# Reading an Antibody Interface on an Endonuclease-Domain Protein

Target, an endonuclease domain-containing protein from Microbacteriaceae (possibly one domain of it): MVRFRLRRLGIGVRCQVTIGGVGRVDFVIGDCLILEADGGTHDGDGRHRDRVRDATAMALGFVTLRFDTAQILHDWPLVEAAVLAALDRGLHLSV

Starting design, an antibody Fv made of a heavy-chain and a light-chain variable domain: VH: QVQLVQSGAEVKKPGASVKVSCKASGYGSFVYYMNWVRQAPGQGLEWMGNIAISDDDINYNEKFKNRVTMTRDTSTSTVYMELSSLRSEDTAVYYCARSYRASLAYWGQGTLVTVSS VL: DIVMTQSPDSLAVSLGERATINCKSSQSLYDSLEKKNFLTWYQQKPGQPPKLLIYWADIRFSGVPDRFSGSGSGTDFTLTISSLQAEDVAVYYCQNYDVDGSTFGGGTKVEIK

Here is the predicted structure of the unmutated complex.
């Protein structure tokens, strides 16, 4: 769904990308903008692992936008606005 | 600032091919789709297809699918459109245009291709 | 395929008066999840490439004067120039934007009466 929506805006996106030291992420836009979709119920261990992954990715030069599945399915305009703002600011480009 | 610069005008014979280039300058262009739109003299705009510079997503208008090839060179931020088996009705100005928020915000200067016997 | 039909084909308007251009699509361009209409307006002057005026039916692109406005939803859309200026003489095109297949309207030529 995310790739379909981004393509409709004229934005290319790679899916299920493995990043060394981070693991597999749901989407990458450009060089370094990660987009993660969190599904289901989050437990404490799951939230901790996500935070560790996001911090690790940041240290490696990536920026992560993280949304839950409900936002993607029922509040796509919010997800879209965040992605478009990140692109306008160049957060998808390597320094 | 996004700028798109296209290759120069071409004169071709029927049955030949033409390859038009479009070089993108400016911030972040490689994550967007580059579109090709043509305009015959005195006529409207006709979408031919697009290519994502960052991945291999290429979409062609069915009308041109068997005659058009779109390619890219990411190292130079350049895309190419090649149209084969040219006919007189392919005489047109060919534009590249980069996507922005579900629209075509940035356009090249156009490349006139004249097909004549 | 979506067919985009513009009317009128040409329009003559006195300086300072309102110009109204219509665009109809054969299918709804409204997306309920995006909450947007995927309809775009362009201006093209002789010898120049098109310029983006309005995207998502009613959003002005950066630098477009306030006299240009877009309206409509679903299948019926309107471009309005509230007070025509000499520099607004051009052909105007609507477009259904889609990465898998975009379609342009036939154009509307606007002239000074």
């Amino acid at each position: 769904m995310v790739r379909f929506r981004l393509r409709r805006l004229g934005i290319g996106v790679r899916c299920q990308v493995t990043i060394g030291g981070v693991g597999r992420v749901d989407f990458v836009i450009g060089d370094c903008l990660i987009l993660e979709a969190d599904g289901g119920t989050h437990d404490g261990d799951g939230r901790h692992r996500d935070r560790v992954r996001d911090a690790t990715a940041m240290a490696l030069g990536f920026v992560t936008l993280r949304f839950d599945t409900a936002q993607i399915l029922h509040d796509w305009p919010l997800v879209e606005a965040a992605v478009l703002a990140a692109l306008d600011r160049g957060l998808h480009l390597s320094v | 600032q996004v700028q798109l610069v296209q290759s120069g005008a071409e004169v071709k014979k029927p049955g030949a091919s033409v390859k038009v280039s479009c070089k993108a300058s400016g911030y972040g262009s490689f994550v967007y789709y580059m579109n090709w739109v043509r305009q015959a003299p005195g006529q409207g705009l006709e979408w031919m297809g697009n290519i994502a510079i960052s991945d291999d997503d290429i979409n062609y208008n069915e009308k041109f699918k068997n005659r058009v090839t779109m390619t890219r060179d990411t190292s130079t931020s350049t895309v190419y459109m090649e149209l084969s088996s040219l006919r007189s009705e392919d005489t047109a100005v060919y534009y590249c245009a980069r996507s922005y928020r579900a629209s075509l915000a940035y356009w090249g200067q156009g490349t006139l291709v004249t097909v004549s016997s | 395929d979506i067919v985009m039909t513009q009317s009128p084909d040409s329009l003559a308007v006195s300086l300072g008066e309102r110009a109204t251009i219509n665009c109809k699509s054969s299918q709804s361009l409204y997306d309920s999840l995006e909450k947007k209409n995927f309809l775009t307006w362009y201006q093209q002057k002789p010898g120049q490439p098109p310029k983006l005026l309005i995207y998502w039916a009613d959003i002005r692109f950066s630098g477009v004067p306030d006299r240009f406005s877009g309206s409509g939803s679903g299948t019926d859309f309107t471009l309005t120039i509230s007070s025509l200026q000499a520099e607004d003489v051009a052909v105007y095109y609507c477009q259904n934007y889609d990465v898998d297949g975009s379609t342009f309207g036939g154009g509307t030529k606007v002239e000074i009466k």

Structures and binding effects here are all computed, the effects by scoring modelled interfaces; nothing was measured. Residues are numbered sequentially along each chain.

## The site and the starting contacts

The target's surface here is rich in arginine: Arg3, Arg5, Arg7 and Arg8 lead into a loop, Gly10 to Val13. Beside them lies a helical face with Trp76, Pro77, Glu80, Leu84, Leu87 and Asp88. Gly30, Asp31 and the stretch from His92 to Val95 form another edge.

In the starting model, the heavy chain covers the loop and that edge. Its Tyr33 packs on target Gly10 and Ile11, Phe30 on Gly30 and Leu93, and Asp57 forms salt bridges with Arg3 and Arg7. The light chain covers the arginines and Trp76, with Asp31 and Asp100 among its acidic contacts.

Each round edits the working design, meaning the best design so far. Most rounds combine several edits, so an outcome belongs to the set.

## Light-chain CDR-L1 and CDR-L3, over Arg5, Arg8 and Trp76

Q: Round 1 makes light-chain p.Glu34Phe (CDR-L1) and p.Val99Pro (CDR-L3). Glu34 pairs with target Arg5 and hydrogen-bonds to Trp76, but sits near the like-charged Glu80. Val99 packs on Arg7. What happens when the charge gives way to an aromatic ring?

A: The predicted effect is positive, and both edits enter the working design. Phe34 packs on Arg5, Arg8, Leu9 and Trp76, while Pro99 touches Arg7 and Arg8. A likely reason is that Phe offers a broad surface without a negative charge beside Glu80.

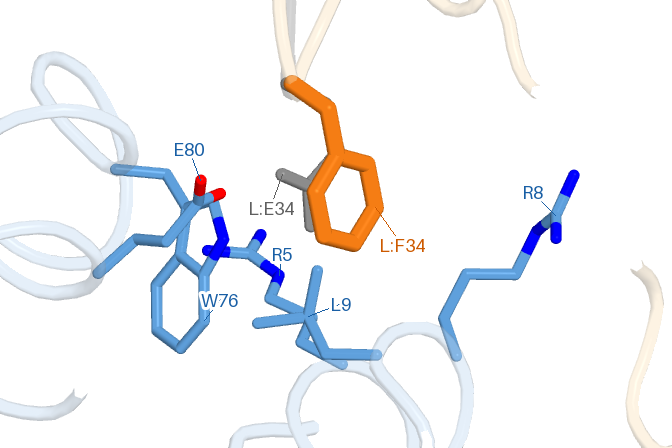
Light-chain p.Glu34Phe near target Arg5, Arg8, Leu9, Trp76 and Glu80, with the old side chain gray, the new one orange and the target's residues blue. Here and below, any dashes link polar atoms that lie close in one sampled model; the text follows the consensus of the predictions, so the two can differ.

Q: Round 2 makes light-chain p.Phe34Leu and p.Lys36Asn (both CDR-L1) with heavy-chain p.Gly28Gln (CDR-H1) and p.Ala102Ser (CDR-H3). Lys36 holds a salt bridge with target Glu80, Ala102 packs on Leu9 and pairs with its backbone, and Gly28 lies at the margin by His92 and Leu93. Can smaller or more polar side chains serve as well?

A: This set ranks worse in the prediction, so the working design stays. Leu34 keeps Arg5 and Trp76 but loses Arg8 and Leu9, and Asn36 has no steady contact. Asn carries no charge to pair with Glu80, which may contribute.

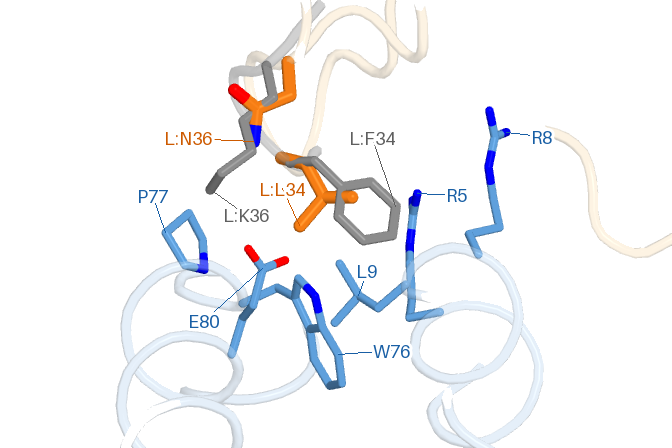
Light-chain p.Phe34Leu and p.Lys36Asn near target Arg5, Arg8, Leu9, Trp76, Pro77 and Glu80.

Q: Round 3 makes light-chain p.Leu33Phe (CDR-L1) and heavy-chain p.Asp55Glu (CDR-H2). Leu33 packs on target Arg5 and Trp76; Asp55 forms a salt bridge with Arg3 and hydrogen-bonds to the backbone of Val13. Does extra length help at both places?

A: The predicted effect is strongly negative, and neither edit is kept. Phe33 touches the same two residues as Leu33, and Glu55 keeps Arg3 but loses Val13. Heavy-chain Phe30 and Ser99 also lose contacts, yet nothing at the edited positions clearly explains so large a drop.

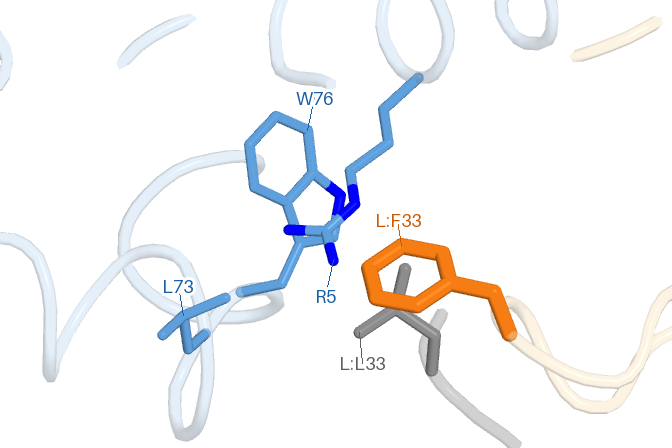
Light-chain p.Leu33Phe near target Arg5, Leu73 and Trp76.

## Heavy-chain Tyr33 and Tyr100, and their light-chain neighbors

Q: Round 4 makes heavy-chain p.Tyr100Ser (CDR-H3) with light-chain p.Lys36Arg and p.Pro99Val. Tyr100 hydrogen-bonds to target Asp88, Lys36 pairs with Glu80, and Pro99 packs on Arg7 and Arg8. Which of these roles can be handed to a substitute?

A: The trio ranks far worse by prediction, and the working design is unchanged. Arg36 preserves the salt bridge, but Ser100 only grazes Leu9 and Val99 keeps Arg7 alone. The shorter Ser probably cannot replace Tyr's reach to Asp88, though the edits are not separated.

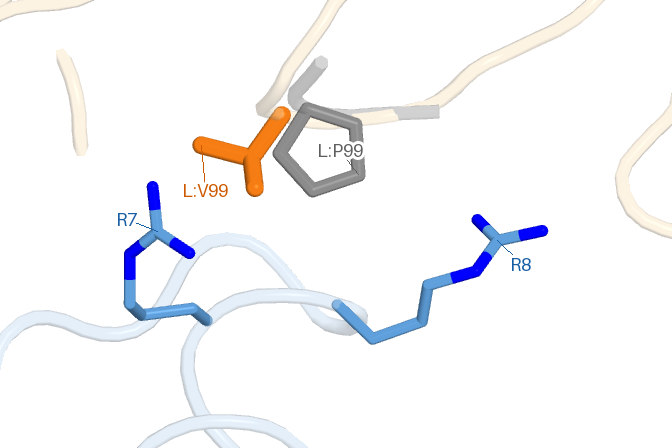
Light-chain p.Pro99Val near target Arg7 and Arg8.

Q: Round 5 makes heavy-chain p.Tyr33Met (CDR-H1) and p.Ala102Ile (CDR-H3). Tyr33 packs on target Arg7, Gly10 and Ile11 and shares a backbone pairing with Gly10; Ala102 sits against Leu9. Will two flexible, greasy side chains fill these places?

A: A large negative effect is predicted, and the edits are dropped. The model settles on no trustworthy arrangement, so there are no new contacts to interpret. Bulky Ile may crowd the spot where small Ala fits, but that is only a possibility.

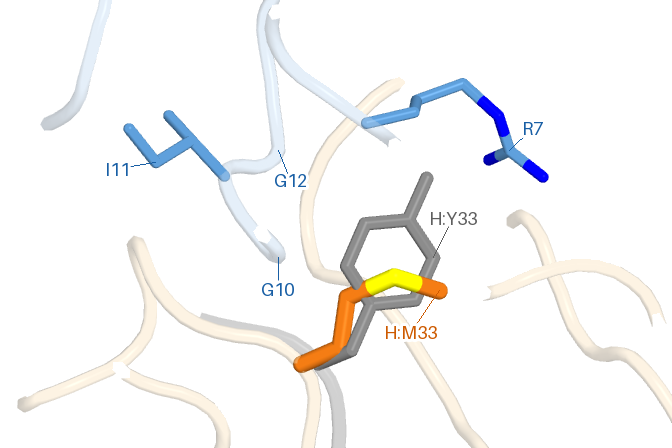
Heavy-chain p.Tyr33Met near target Arg7, Gly10, Ile11 and Gly12.

Q: Round 6 makes heavy-chain p.Tyr33His and p.Asp55Trp with light-chain p.Phe34Trp. The old residues are Tyr33 over Arg7, Gly10 and Ile11, Asp55 at Arg3 and Val13, and Phe34 against Arg5, Arg8, Leu9 and Trp76. Is a different set of rings an improvement?

A: Far worse is the predicted ranking, leaving the working design as it was. Again the modelled placement is too uncertain to read contacts from. One plain loss is charge: Trp55 cannot form the salt bridge that Asp55 makes with Arg3.

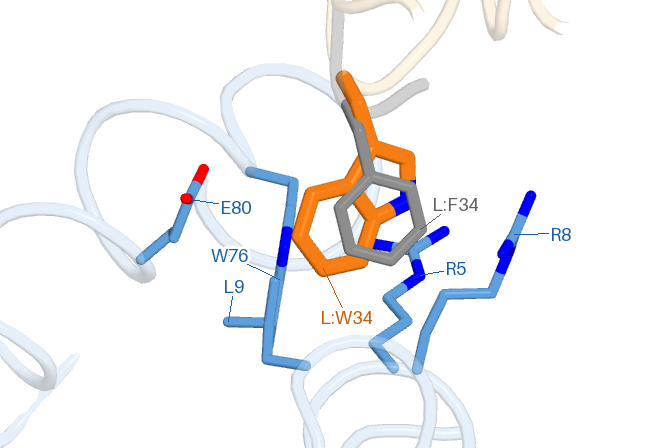
Light-chain p.Phe34Trp near target Arg5, Arg8, Leu9, Trp76 and Glu80.

## Between Arg5 and Glu80, with the Gly30 edge

Q: Round 7 makes light-chain p.Leu33Asp and p.Phe34Asp with heavy-chain p.Phe30Pro (CDR-H1) and p.Asp55Glu. Leu33 and Phe34 both pack on target Arg5 and Trp76, Phe30 covers Gly30 and Leu93, and Asp55 reaches Arg3 and Val13. Do two neighboring acids suit this basic patch?

A: The predicted effect is neutral, and the working design stays. Asp33 gains a salt bridge with Arg5, whereas Asp34 keeps only Trp76 and sits near Glu80. Pro30 has no steady contact, and Glu55 retains Arg3. Attraction to Arg5 and repulsion from Glu80 may partly cancel.

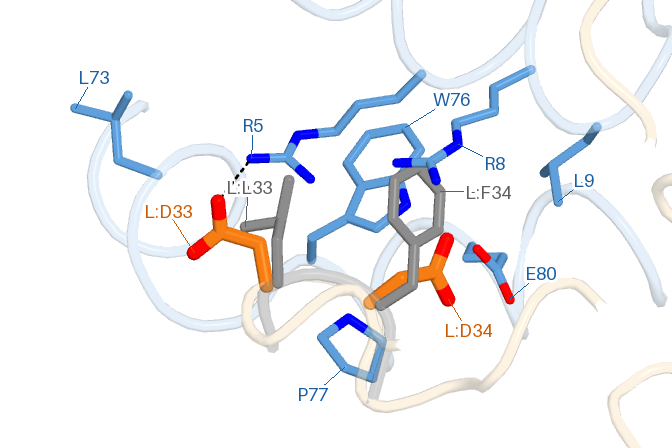
Light-chain p.Phe34Asp and p.Leu33Asp near target Arg5, Arg8, Leu9, Leu73, Trp76, Pro77 and Glu80.

Q: Round 8 makes heavy-chain p.Phe30His and p.Asp55Gly with light-chain p.Phe34Leu. Phe30 packs on target Gly30 and Leu93, Asp55 binds Arg3 and the backbone of Val13, and Phe34 spans Arg5, Arg8, Leu9 and Trp76. Can a polar ring at the edge offset smaller residues elsewhere?

A: The set ranks worse in the prediction and is not adopted. His30 gains a hydrogen bond to Asp31 but loses Leu93, and Leu34 loses Leu9. Gly55 has no side chain with which to hold Arg3, a likely part of the cost.

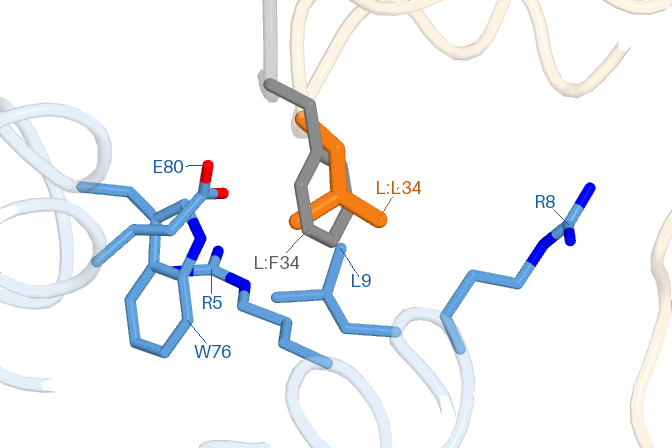
Light-chain p.Phe34Leu near target Arg5, Arg8, Leu9, Trp76 and Glu80.

Q: Round 9 makes light-chain p.Phe34Tyr, p.Asn37Ser and p.Pro99Val with heavy-chain p.Asp55Glu. Phe34 packs on target Arg5, Arg8, Leu9 and Trp76, Pro99 on Arg7 and Arg8, and Asp55 holds Arg3 and Val13; Asn37 has no steady contact. What does a hydroxyl add to the ring at 34?

A: Prediction puts this design far behind, so none of it carries forward. Tyr34 does gain hydrogen bonds to Trp76 and the backbone of Arg5, and Glu55 keeps both of Asp55's partners. Elsewhere, Tyr100 loses Asp88 and Lys36 loses Glu80. Those lost polar contacts may matter, but they do not fully account for the result.

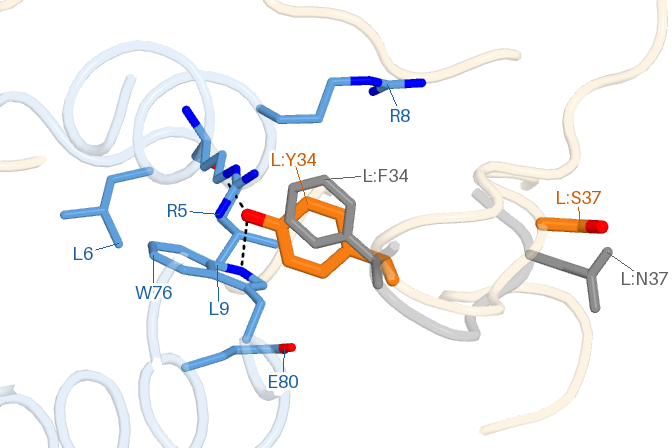
Light-chain p.Phe34Tyr and p.Asn37Ser near target Arg5, Leu6, Arg8, Leu9, Trp76 and Glu80.

## Heavy-chain Phe30 and light-chain Phe38

Q: Round 10 makes heavy-chain p.Phe30Pro and p.Tyr100Ser with light-chain p.Phe38Trp (CDR-L1) and p.Pro99Val. Phe30 covers target Gly30 and Leu93, Tyr100 bonds to Asp88, Phe38 packs on Arg8, and Pro99 touches Arg7 and Arg8. Does a larger ring at 38 pay for the trimming elsewhere?

A: The predicted effect is negative, and the working design holds. Trp38 reaches Leu9 as well as Arg8, but Pro30 makes no steady contact, Ser100 barely meets Leu9 and Val99 loses Arg8. Replacing two aromatic side chains with smaller ones probably costs more surface than Trp38 adds.

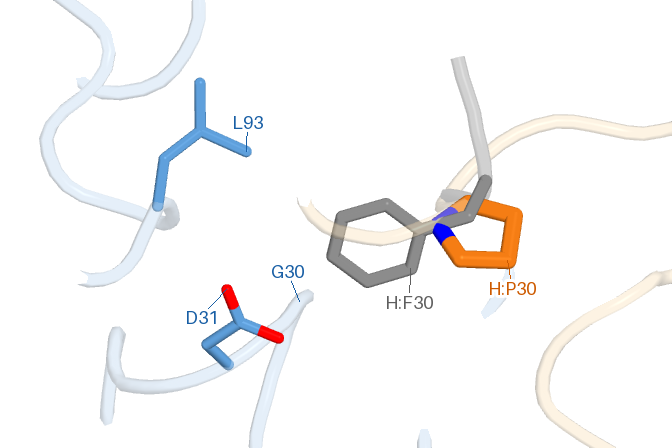
Heavy-chain p.Phe30Pro near target Gly30, Asp31 and Leu93.

Q: Round 11 makes heavy-chain p.Phe30Ser with light-chain p.Phe34Asp, p.Phe38Trp and p.Pro99Val. The outgoing residues pack on target Gly30 and Leu93 (Phe30), Arg5, Arg8, Leu9 and Trp76 (Phe34), Arg8 (Phe38), and Arg7 and Arg8 (Pro99). How does one acid compare with the ring it replaces?

A: It ranks worse by prediction, and the set is left behind. Asp34 forms a salt bridge with Arg5 but lies against Glu80; Ser30 has no steady contact. Trp38 again adds Leu9, and Val99 keeps both arginines. Like charges at Asp34 and Glu80 may offset the gain at Arg5.

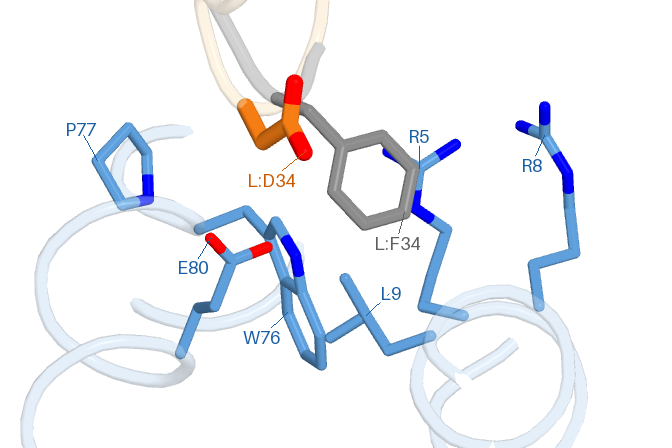
Light-chain p.Phe34Asp near target Arg5, Arg8, Leu9, Trp76, Pro77 and Glu80.

Q: Round 12 makes heavy-chain p.Phe30Leu, p.Tyr33Ile and p.Tyr100Ile with light-chain p.Pro99Arg. Phe30 packs on target Gly30 and Leu93, Tyr33 on Arg7, Gly10 and Ile11, Tyr100 bonds to Asp88, and Pro99 sits on Arg7 and Arg8. Can aliphatic residues replace three rings while an arginine joins the patch?

A: The predicted effect is negative, and by a wide margin; the working design remains. Ile33 keeps its packing but not the backbone pairing with Gly10, Leu30 finds no steady partner, and Ile100 only brushes Leu9. Arg99 turns up on Phe4 instead of Arg7 and Arg8, plausibly because like charges repel.

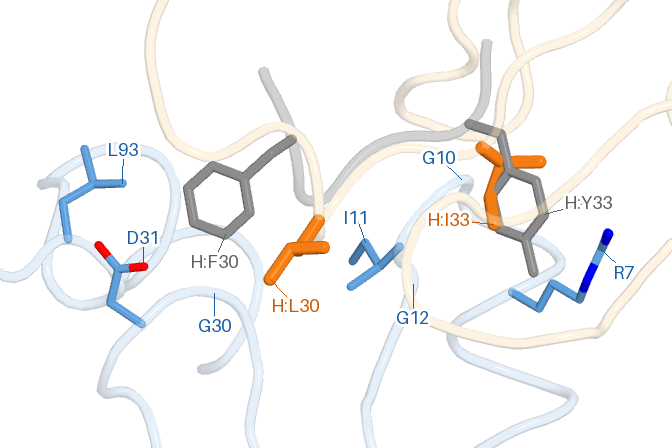
Heavy-chain p.Tyr33Ile and p.Phe30Leu near target Arg7, Gly10, Ile11, Gly12, Gly30, Asp31 and Leu93.

## Acids facing the arginines

Q: Round 13 makes light-chain p.Leu33Asp with heavy-chain p.Asp55Glu and p.Asn59Glu (both CDR-H2). Leu33 packs on target Arg5 and Trp76, Asp55 binds Arg3 and Val13, and Asn59 hydrogen-bonds to Arg7. Is more negative charge useful here?

A: This design ranks better in the prediction, and all three edits join the working design. Asp33 packs on Arg5 and forms a salt bridge with it, while Glu55 keeps Arg3. Glu59 has only a marginal contact with Arg7, and Tyr100 loses Asp88. The clearest candidate reason is the opposite charge at Asp33 and Arg5.

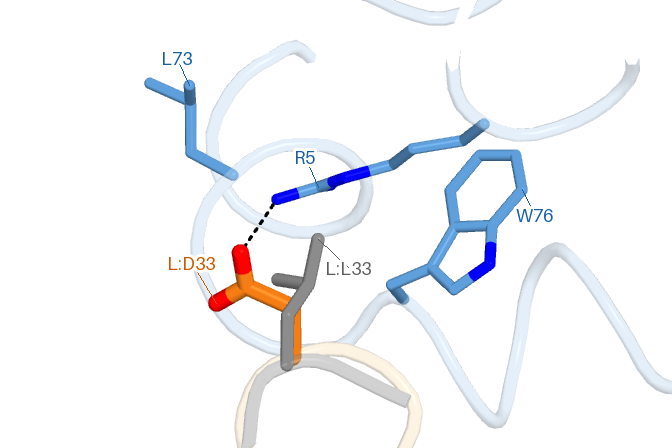
Light-chain p.Leu33Asp near target Arg5, Leu73 and Trp76.

## The heavy-chain CDR-H1 edge and the Leu9 contact

Q: Round 14 makes heavy-chain p.Tyr27Arg (CDR-H1), p.Glu59Asn and p.Ala102Gly. Tyr27 packs on target Leu93 and hydrogen-bonds to Asp31 and Ser94, Glu59 barely meets Arg7, and Ala102 packs on Leu9 and pairs with its backbone. Is anything essential given up?

A: The predicted effect is neutral, so the working design is retained. Arg27 keeps Leu93 and the backbone of Ser94 but loses the hydrogen bond to Asp31. Asn59 regains Arg7, and Gly102 keeps the backbone pairing without the packing. Much of the old contact pattern survives, which fits a neutral result.

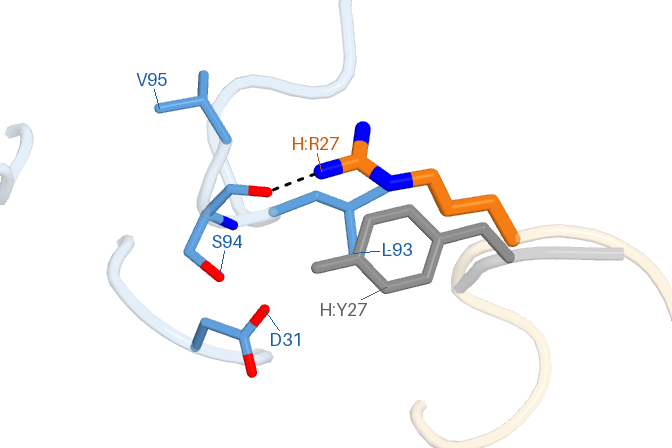
Heavy-chain p.Tyr27Arg near target Asp31, Leu93, Ser94 and Val95.

Q: Round 15 makes heavy-chain p.Tyr27Arg, p.Val31Ile (CDR-H1) and p.Ala102Gly with light-chain p.Phe38Trp. Tyr27 contacts target Asp31, Leu93 and Ser94, Val31 packs on Ile29 and His92 and pairs with the backbone of Gly12, Ala102 sits at Leu9, and Phe38 packs on Arg8. What do two larger hydrophobic residues do in this setting?

A: A positive effect is predicted, and the four edits become part of the working design. Ile31 keeps Gly12 and His92 and now packs on Leu87, while Trp38 covers Arg8 and Leu9. Arg27 and Gly102 hold the contacts seen in the previous round. Added hydrophobic surface from Ile31 and Trp38 is a reasonable explanation, though neither was tested alone.

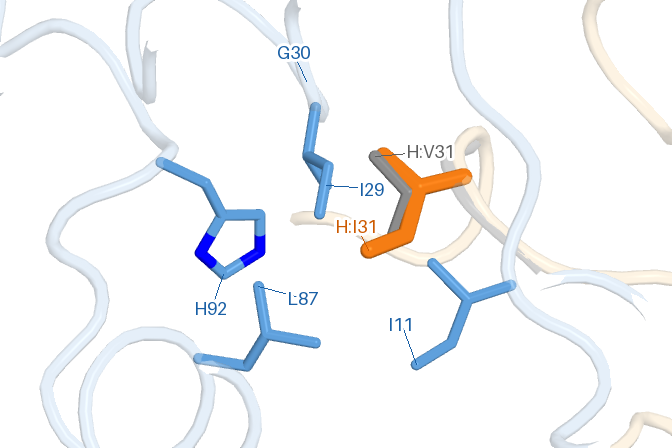
Heavy-chain p.Val31Ile near target Ile11, Ile29, Gly30, Leu87 and His92.

## The complete interface

The round 15 design is the best overall and ranks far better than the start by prediction: VH: QVQLVQSGAEVKKPGASVKVSCKASGRGSFIYYMNWVRQAPGQGLEWMGNIAISEDDIEYNEKFKNRVTMTRDTSTSTVYMELSSLRSEDTAVYYCARSYRGSLAYWGQGTLVTVSS VL: DIVMTQSPDSLAVSLGERATINCKSSQSLYDSDFKKNWLTWYQQKPGQPPKLLIYWADIRFSGVPDRFSGSGSGTDFTLTISSLQAEDVAVYYCQNYDPDGSTFGGGTKVEIK

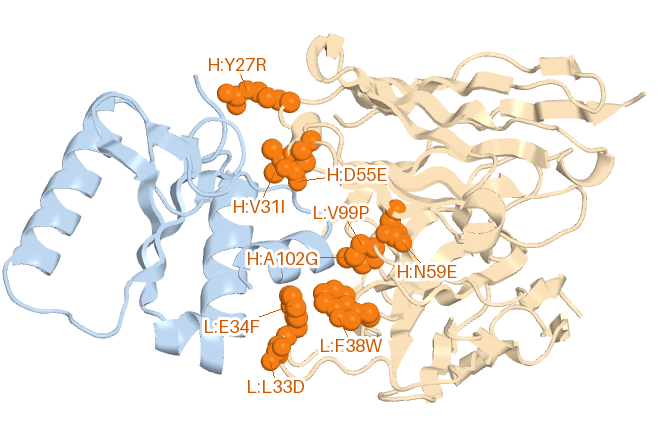
The whole final complex, with the target pale blue, the binder pale orange and the side chains that differ from the start shown as orange spheres.

## What this target wants from a binder

The predictions favor acids facing the arginines. Heavy-chain Asp57 and light-chain Asp100 pair with target Arg7 in the final model, and light-chain Asp33 pairs with Arg5. Placement matters: light-chain position 34 also lies near Glu80, and Asp there appeared in one neutral set and one worse set. Phe34 remains the favored choice, while Leu, Tyr and Trp appeared only in losing sets. Light-chain position 36 suits a positive charge facing Glu80, though keeping that charge did not rescue round 4.

On the heavy chain, Tyr33 is best left alone over Arg7, Gly10 and Ile11; Met, His and Ile all came in sets that ranked far worse. Phe30 suits Gly30 and Leu93, and no replacement improved a design, although Pro appeared in one neutral set. Position 31 accepts a slightly larger aliphatic residue. Position 102 favors something small beside Leu9: Gly was tolerated, while Ser and Ile came in losing sets.

Other lessons depend on company. Light-chain Trp38 appeared in two losing sets before a winning one, and heavy-chain Glu55 in sets of every kind. Light-chain Pro99 is favored over Val or Arg, but never in isolation. The safest reading is to match charge at each arginine, keep acids away from Glu80, preserve the rings at heavy-chain 30 and 33 and light-chain 34, and test the combined edits one by one.